Client: The target is an RNA-binding protein from Lentilactobacillus: MELKGKQRRLLKSKANRMKPIFSVGKNGLSEVWLEEVTNAIEKRELMKINILQNADVSTDDVRNYIEKNSDIMAIQVIGRNLVLFKQAGDPDNRNVSVEVTSI

The starting antibody Fv, numbered sequentially along each chain, is: VH: EVQLVESGGGLVQPGGSLRLSCAASGFTNPYLGIHWVRQAPGKGLEWVASIYPQIEDISYADSVKGRFTISADTSKNTAYLQMNSLRAEDTAVYYCARNIDDEDGDLPLLAGIYFAYWGQGTLVTVSS VL: DIQMTQSPSSLSASVGDRVTITCRASQSISNWLAWYQQKPGKAPKLLIYSASTLQSGVPSRFSGSRSGTDFTLTISSLQPEDFATYYCQQDDDDPSTFGQGTKVEIK

A model of the two together, with the target as the first chain:
Amino acid sequence: MELKGKQRRLLKSKANRMKPIFSVGKNGLSEVWLEEVTNAIEKRELMKINILQNADVSTDDVRNYIEKNSDIMAIQVIGRNLVLFKQAGDPDNRNVSVEVTSI
Amino acid sequence: EVQLVESGGGLVQPGGSLRLSCAASGFTNPYLGIHWVRQAPGKGLEWVASIYPQIEDISYADSVKGRFTISADTSKNTAYLQMNSLRAEDTAVYYCARNIDDEDGDLPLLAGIYFAYWGQGTLVTVSS
Amino acid sequence: DIQMTQSPSSLSASVGDRVTITCRASQSISNWLAWYQQKPGKAPKLLIYSASTLQSGVPSRFSGSRSGTDFTLTISSLQPEDFATYYCQQDDDDPSTFGQGTKVEIK
């Protein structure tokens, strides 16, 4: 799924008020961690995650790992936060993606 | 009252630099971007750059990318366009502009960027 | 980039005439199109957005319509103050682009 500039700005606007719901800490990245992120974003479509100061990975490392190993899109990097987007596979969970594709 | 005021235009030699300012007042929507649109003498309109400070979104036209830098000071409601390595083809009136103000405060619901508010323009002339 | 091609480049008309200006997009842009009026020495003024929605304070003699990738600005009864250059603008995809303009001259 490719997003237009205005669609990305919409997602950034919606994410601006969100608090992170997942973190990456000292234990770093794993398949188990990515599975949990994937399960969450299939319900939420748009969410923010945080990279803790004690993490051995950078924000770019996290973004690259997610994008290499999933179809989750990194919309924005804000300091130690990532804004993630994925259209839900189940149409009943599509809320954010319905609004995004209408513009 | 909504108002946009540009400043900083003038005469400059090729390869030179100028910094334009766009002071905005009277806007209530924090998600509105500030855009620069230019018009060469006797020519049409060309979008140049945009900044949406609240969501940290910046974009440039290909014709200016790498040479121009847009920034904002939100405490002053002012955007800036730093223009470096200026060329004769950059000669234009530079307008700052903003989108239709959506009182509901949600940029996505406007469904487009349509310039409802314009400043008076500031002339930049790049000539030997 | 999406090209917007306006026609005609210029026209002359009398007060009271119905005037139409056409803008064609190089690809589908849905209704993401605006029309602007610009008088010499002044900034552009937004007339119509979303192809057919009249901006606040704009006289009702102005209207916009769409047929596929062709968009039309209509002035139902031309007034002396309507002497200006008119531009269309698409905002379906970045970068937003303008037509080259149509100059309307009053006879």

Consultant: All structures and binding effects here are computed, not measured.

Client: Heavy-chain Asp57 forms salt bridges with target Arg9 and Lys12, and light-chain Asp92 with target Lys4. How do phenylalanine in place of Asp57 and serine in place of Asp92 affect complex formation?

Consultant: It is predicted to be disfavoured, with no reliable pose. Losing negative charge beside a basic surface probably hurts, though either mutation could be responsible.

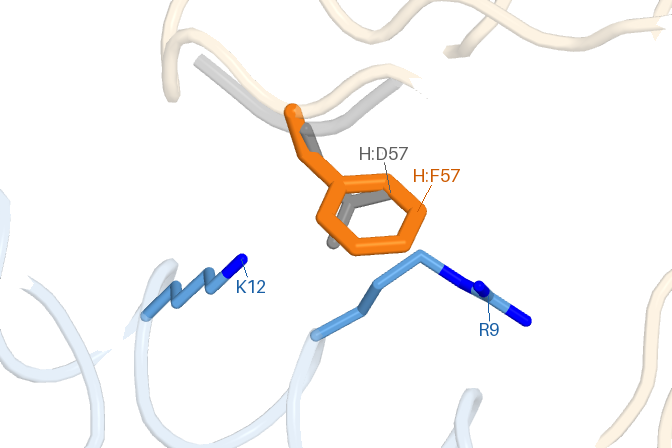
Heavy-chain Asp57 (gray) and its phenylalanine replacement (orange) are overlaid near target Arg9 and Lys12 (blue). Only one of the repeated predictions is pictured each time, with dashes for its possible hydrogen bonds; the description keeps to bonds found in a majority of the models.

Client: Light-chain Asp94 makes a salt bridge with target Arg9. How would you characterise lysine in its place?

Consultant: Severely impaired binding is predicted, and the pose becomes uncertain. Reversing the charge probably turns attraction into repulsion.

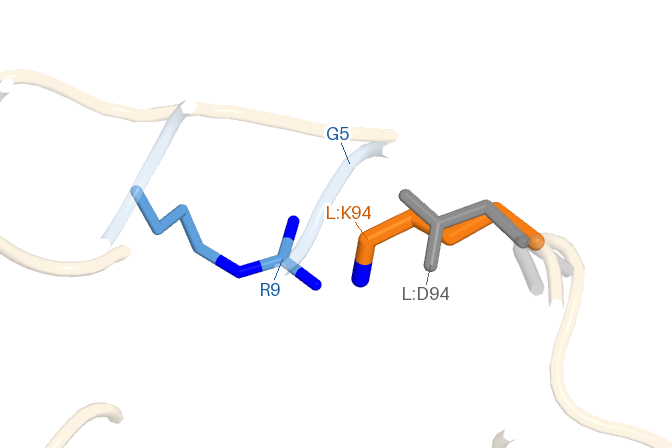
Lysine in place of light-chain Asp94, overlaid near target Gly5 and Arg9.

Client: Heavy-chain Glu56 grazes target Lys12, Gln76 and Ile78, while heavy-chain Leu109 has no steady contact. What do proline in place of Glu56 and tyrosine in place of Leu109 do?

Consultant: They sharply erode predicted binding, leaving no dependable pose. Such faint original contacts explain little; proline may distort its loop.

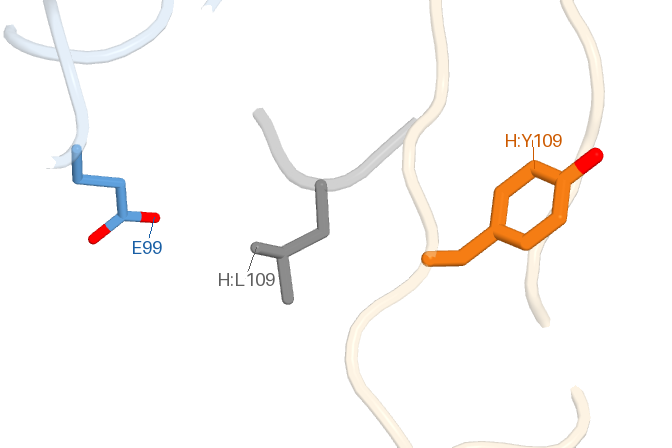
Tyrosine in place of heavy-chain Leu109, overlaid near target Glu99.

Client: Target Arg9 rests against heavy-chain Tyr52 and pairs with light-chain Asp94. What happens to affinity with methionine in place of Tyr52 and asparagine in place of Asp94?

Consultant: Predicted affinity decreases steeply, and no convincing complex emerges. Arg9 loses both an aromatic neighbour and a countercharge, either of which may matter.

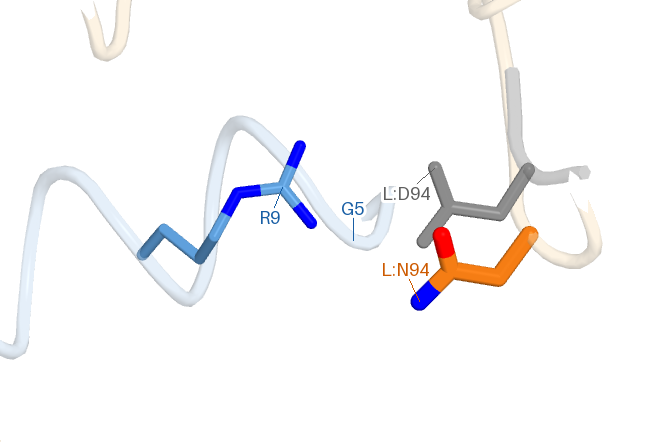
Asparagine in place of light-chain Asp94, with target Gly5 and Arg9.

Client: Does tryptophan alone in place of heavy-chain Asp57, the partner of target Arg9 and Lys12, improve binding?

Consultant: No, it makes predicted binding much worse, with no settled pose. A bulky neutral ring apparently cannot replace the salt bridges.

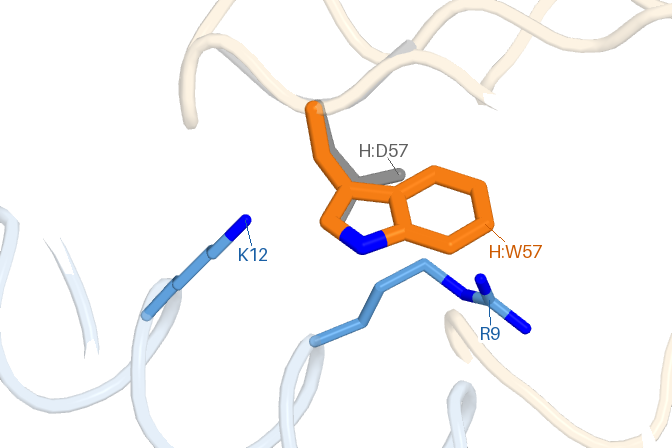
Tryptophan in place of heavy-chain Asp57, overlaid near target Arg9 and Lys12.

Client: Light-chain Trp32 lies against target Ile103. What would leucine in its place do to complex formation?

Consultant: It is predicted to be strongly disfavoured, and the pose is doubtful. Being hydrophobic seems insufficient here; the broad ring probably covers surface that leucine cannot.

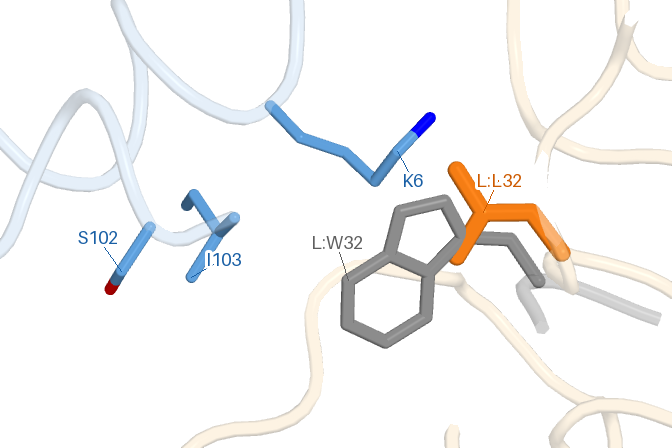
Leucine in place of light-chain Trp32, with target Lys6, Ser102 and Ile103.

Client: What is the outcome of phenylalanine in place of light-chain Asp94, which pairs with target Arg9?

Consultant: Greatly impaired binding in the prediction, without a trustworthy pose. Positive, neutral polar and aromatic replacements all feature in weaker mutants, suggesting this position needs its acid.

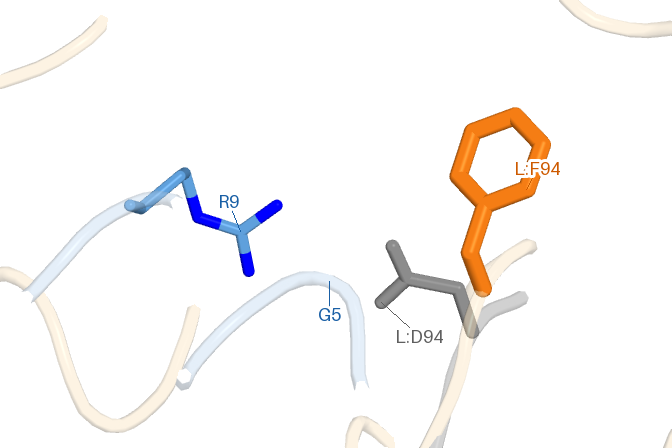
Phenylalanine in place of light-chain Asp94, with target Gly5 and Arg9.

Client: Heavy-chain Tyr31 hydrogen-bonds to target Arg17, and heavy-chain Asp57 bridges target Arg9 and Lys12. How do arginine in place of Tyr31 and tyrosine in place of Asp57 change binding?

Consultant: They are expected to erode it badly, and the binder cannot be placed reliably. Both make it more positive opposite a positive helix, a plausible cause.

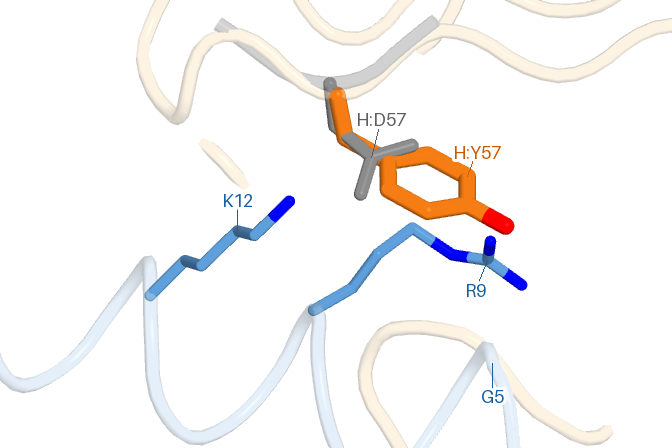
Tyrosine in place of heavy-chain Asp57, overlaid near target Gly5, Arg9 and Lys12.

Client: Heavy-chain Ile55 nestles against target Arg9, Lys12 and Ser13, and its backbone hydrogen-bonds to target Gln76. How does glutamine in its place affect affinity?

Consultant: Computed affinity decreases, and the pose is unresolved. The hydrocarbon stems of arginine and lysine probably suit a nonpolar neighbour.

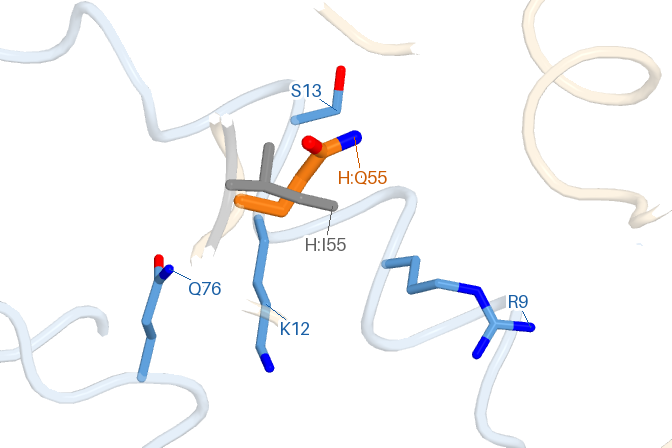
Glutamine in place of heavy-chain Ile55, with target Arg9, Lys12, Ser13 and Gln76.

Client: Heavy-chain Gln54 brushes target Asn16, and heavy-chain Pro108 makes no lasting contact. Do lysine in place of Gln54 and alanine in place of Pro108 improve the starting design's binding?

Consultant: Yes, by prediction, making this the best design so far. Lys54 still only brushes Asn16 and Ala108 has no steady partner, so contacts don't explain the gain.

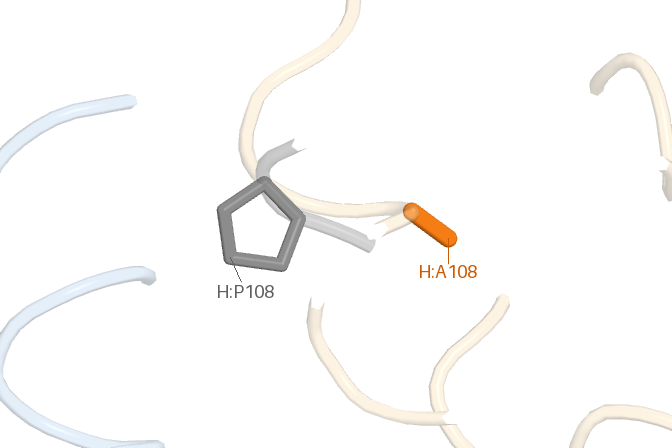
Alanine in place of heavy-chain Pro108, overlaid with no target residue close enough to draw.

Client: In that design, heavy-chain Gly112 skims target Lys6. How does alanine in its place affect complex formation?

Consultant: It is predicted to be favoured, so Ala112 joins the best design so far. It too only skims Lys6, but elsewhere heavy-chain Tyr31 now packs against target Arg17, Ile113 meets target Arg9, and the Glu56 backbone hydrogen-bonds to target Lys12. Alanine, less flexible than glycine, may steady the loop.

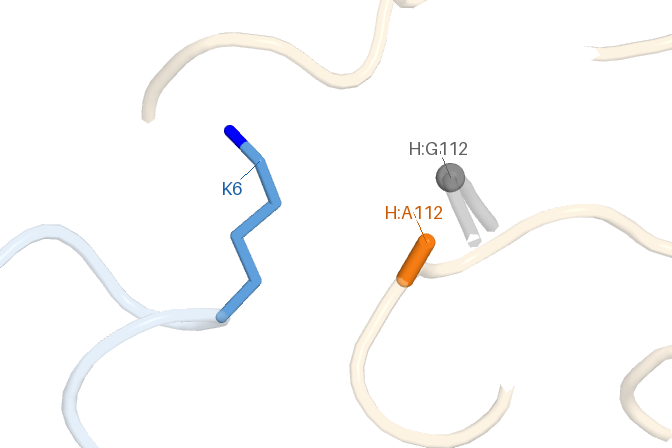
Alanine in place of heavy-chain Gly112, with target Lys6.

Client: Heavy-chain Tyr31 now covers target Ser13, Asn16 and Arg17, and light-chain Trp32 covers target Lys6 and Ile103. Characterise leucine in place of Tyr31 with valine in place of Trp32.

Consultant: Heavily impaired binding is predicted. Leu31 just reaches Ser13, Val32 hardly meets Lys6, and backbone hydrogen bonds from neighbouring loops to Asn16 and Lys6 disappear. Smaller side chains probably leave gaps.

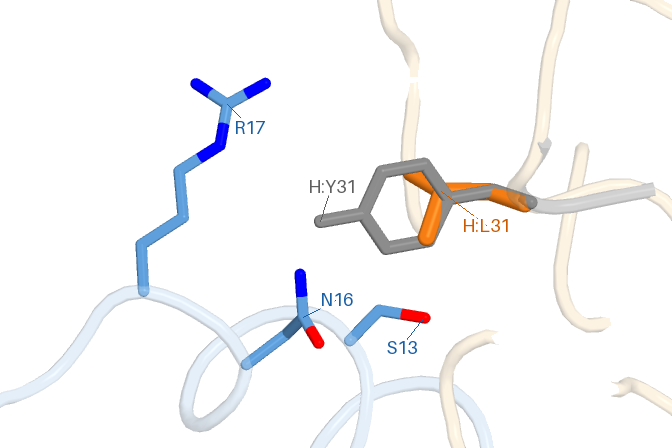
Leucine in place of heavy-chain Tyr31, with target Ser13, Asn16 and Arg17.

Client: Heavy-chain Asp57 now pairs with target Arg8, Arg9 and Lys12, while heavy-chain Leu107 contacts target Leu10, Ser13 and Lys14. What do serine in place of Asp57 and tyrosine in place of Leu107 do?

Consultant: They erode modelled binding. Ser57 offers only a hydrogen bond to Lys12, while Tyr107 touches Leu10 and hydrogen-bonds to target Arg17. Even a new salt bridge from light-chain Asp91 to Arg9 apparently cannot offset the losses.

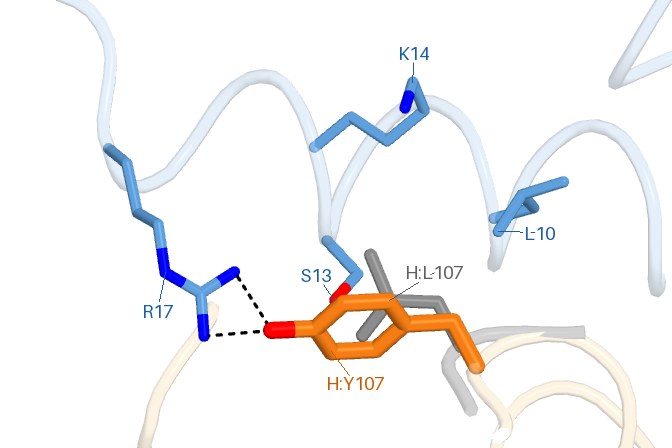
Tyrosine in place of heavy-chain Leu107, with target Leu10, Ser13, Lys14 and Arg17.

Client: Heavy-chain Ile55 and Asp57 both sit against target Arg9 and Lys12. How do leucine in place of Ile55 and glycine in place of Asp57 affect affinity?

Consultant: Predicted affinity decreases greatly against the best design so far. Leu55 keeps most contacts but loses target Ser13, and Gly57 scarcely reaches Lys12. The missing salt bridges are the likelier cause.

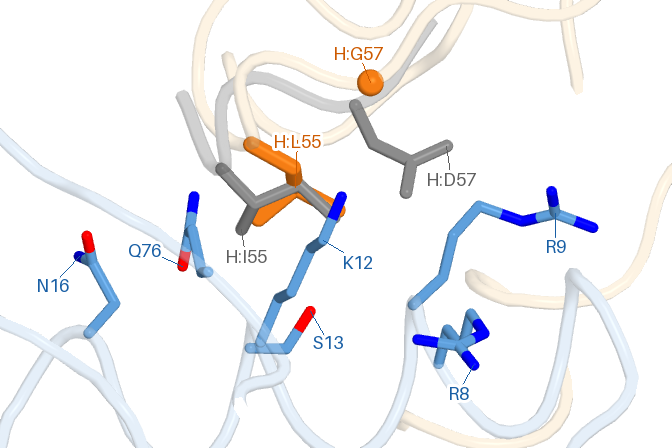
Leucine and glycine in place of heavy-chain Ile55 and Asp57, with target Arg8, Arg9, Lys12, Ser13, Asn16 and Gln76.

Client: Heavy-chain Asp104 has no stable contact, while heavy-chain Ala111 touches target Lys6, Arg9 and Leu10. Do serine in place of Asp104 and valine in place of Ala111 improve binding?

Consultant: No, the prediction is roughly neutral, and neither is kept. Val111 preserves those contacts and a backbone hydrogen bond to Arg9, though some packing elsewhere is lost. Ser104 stays unengaged, suggesting that an acid without a partner is more dispensable.

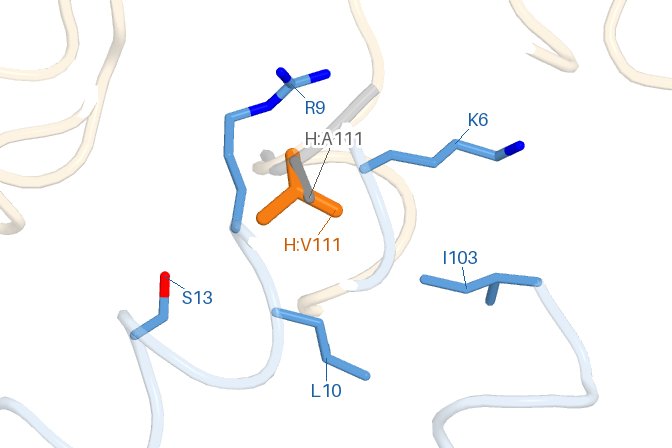
Valine in place of heavy-chain Ala111, with target Lys6, Arg9, Leu10, Ser13 and Ile103.

Client: Heavy-chain Ile113 leans on target Arg9, and heavy-chain Ala116 has no consistent contact. How do phenylalanine in place of Ile113 and glycine in place of Ala116 affect complex formation?

Consultant: It is predicted to be favoured, and both are kept. Phe113 still meets Arg9, while Gly116 remains unengaged. Light-chain Asp91 gains packing against target Lys6 as Asp92 loses a salt bridge to it. An aromatic face may suit arginine's flat charged group, but the mutations' contributions cannot be separated.

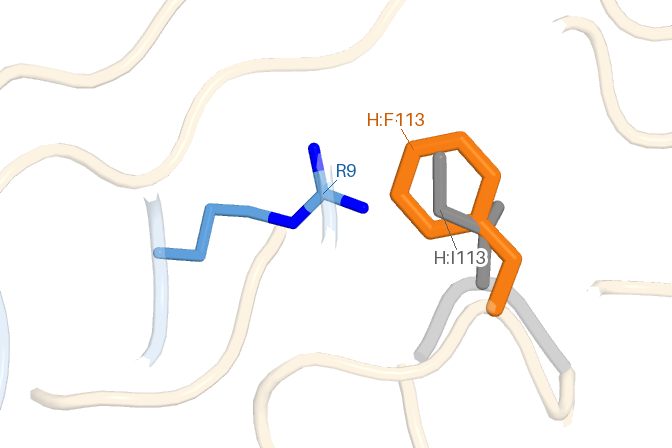
Phenylalanine in place of heavy-chain Ile113, with target Arg9.

Client: Which design is best overall, and what does this target want?

Consultant: That mutant, carrying heavy-chain Lys54, Ala108, Ala112, Phe113 and Gly116, has a confidently modelled interface and far better predicted binding than the start: VH: EVQLVESGGGLVQPGGSLRLSCAASGFTNPYLGIHWVRQAPGKGLEWVASIYPKIEDISYADSVKGRFTISADTSKNTAYLQMNSLRAEDTAVYYCARNIDDEDGDLALLAAFYFGYWGQGTLVTVSS VL: DIQMTQSPSSLSASVGDRVTITCRASQSISNWLAWYQQKPGKAPKLLIYSASTLQSGVPSRFSGSRSGTDFTLTISSLQPEDFATYYCQQDDDDPSTFGQGTKVEIK

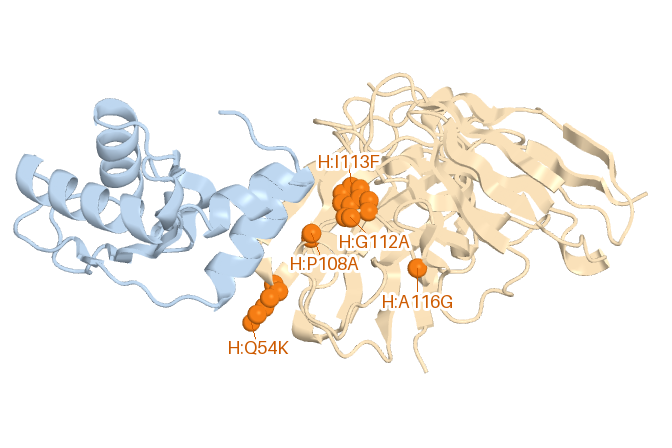
The final complex shows the target in pale blue, the binder in pale orange and mutated side chains as orange spheres.

The predictions favour acids facing the target's basic residues: heavy-chain Asp57 at Arg8, Arg9 and Lys12, and light-chain Asp92 at Lys4. They also favour light-chain Asp94, although it ends up hydrogen-bonded to the target's Gly5 backbone rather than paired with Arg9.

Target Arg9 is the hub, surrounded by heavy-chain Tyr52, nonpolar Ile55, Ala111 and Phe113. Large aromatics suit the flanks: heavy-chain Tyr31 at target Asn16 and Arg17, and light-chain Trp32 at target Lys6 and Ile103. In the long heavy-chain loop, Leu107 covers target Leu10, and alanine is preferred to glycine at 112.

The predictions argue against removing the contacting acids, shrinking the flanking aromatics or making heavy-chain position 55 polar.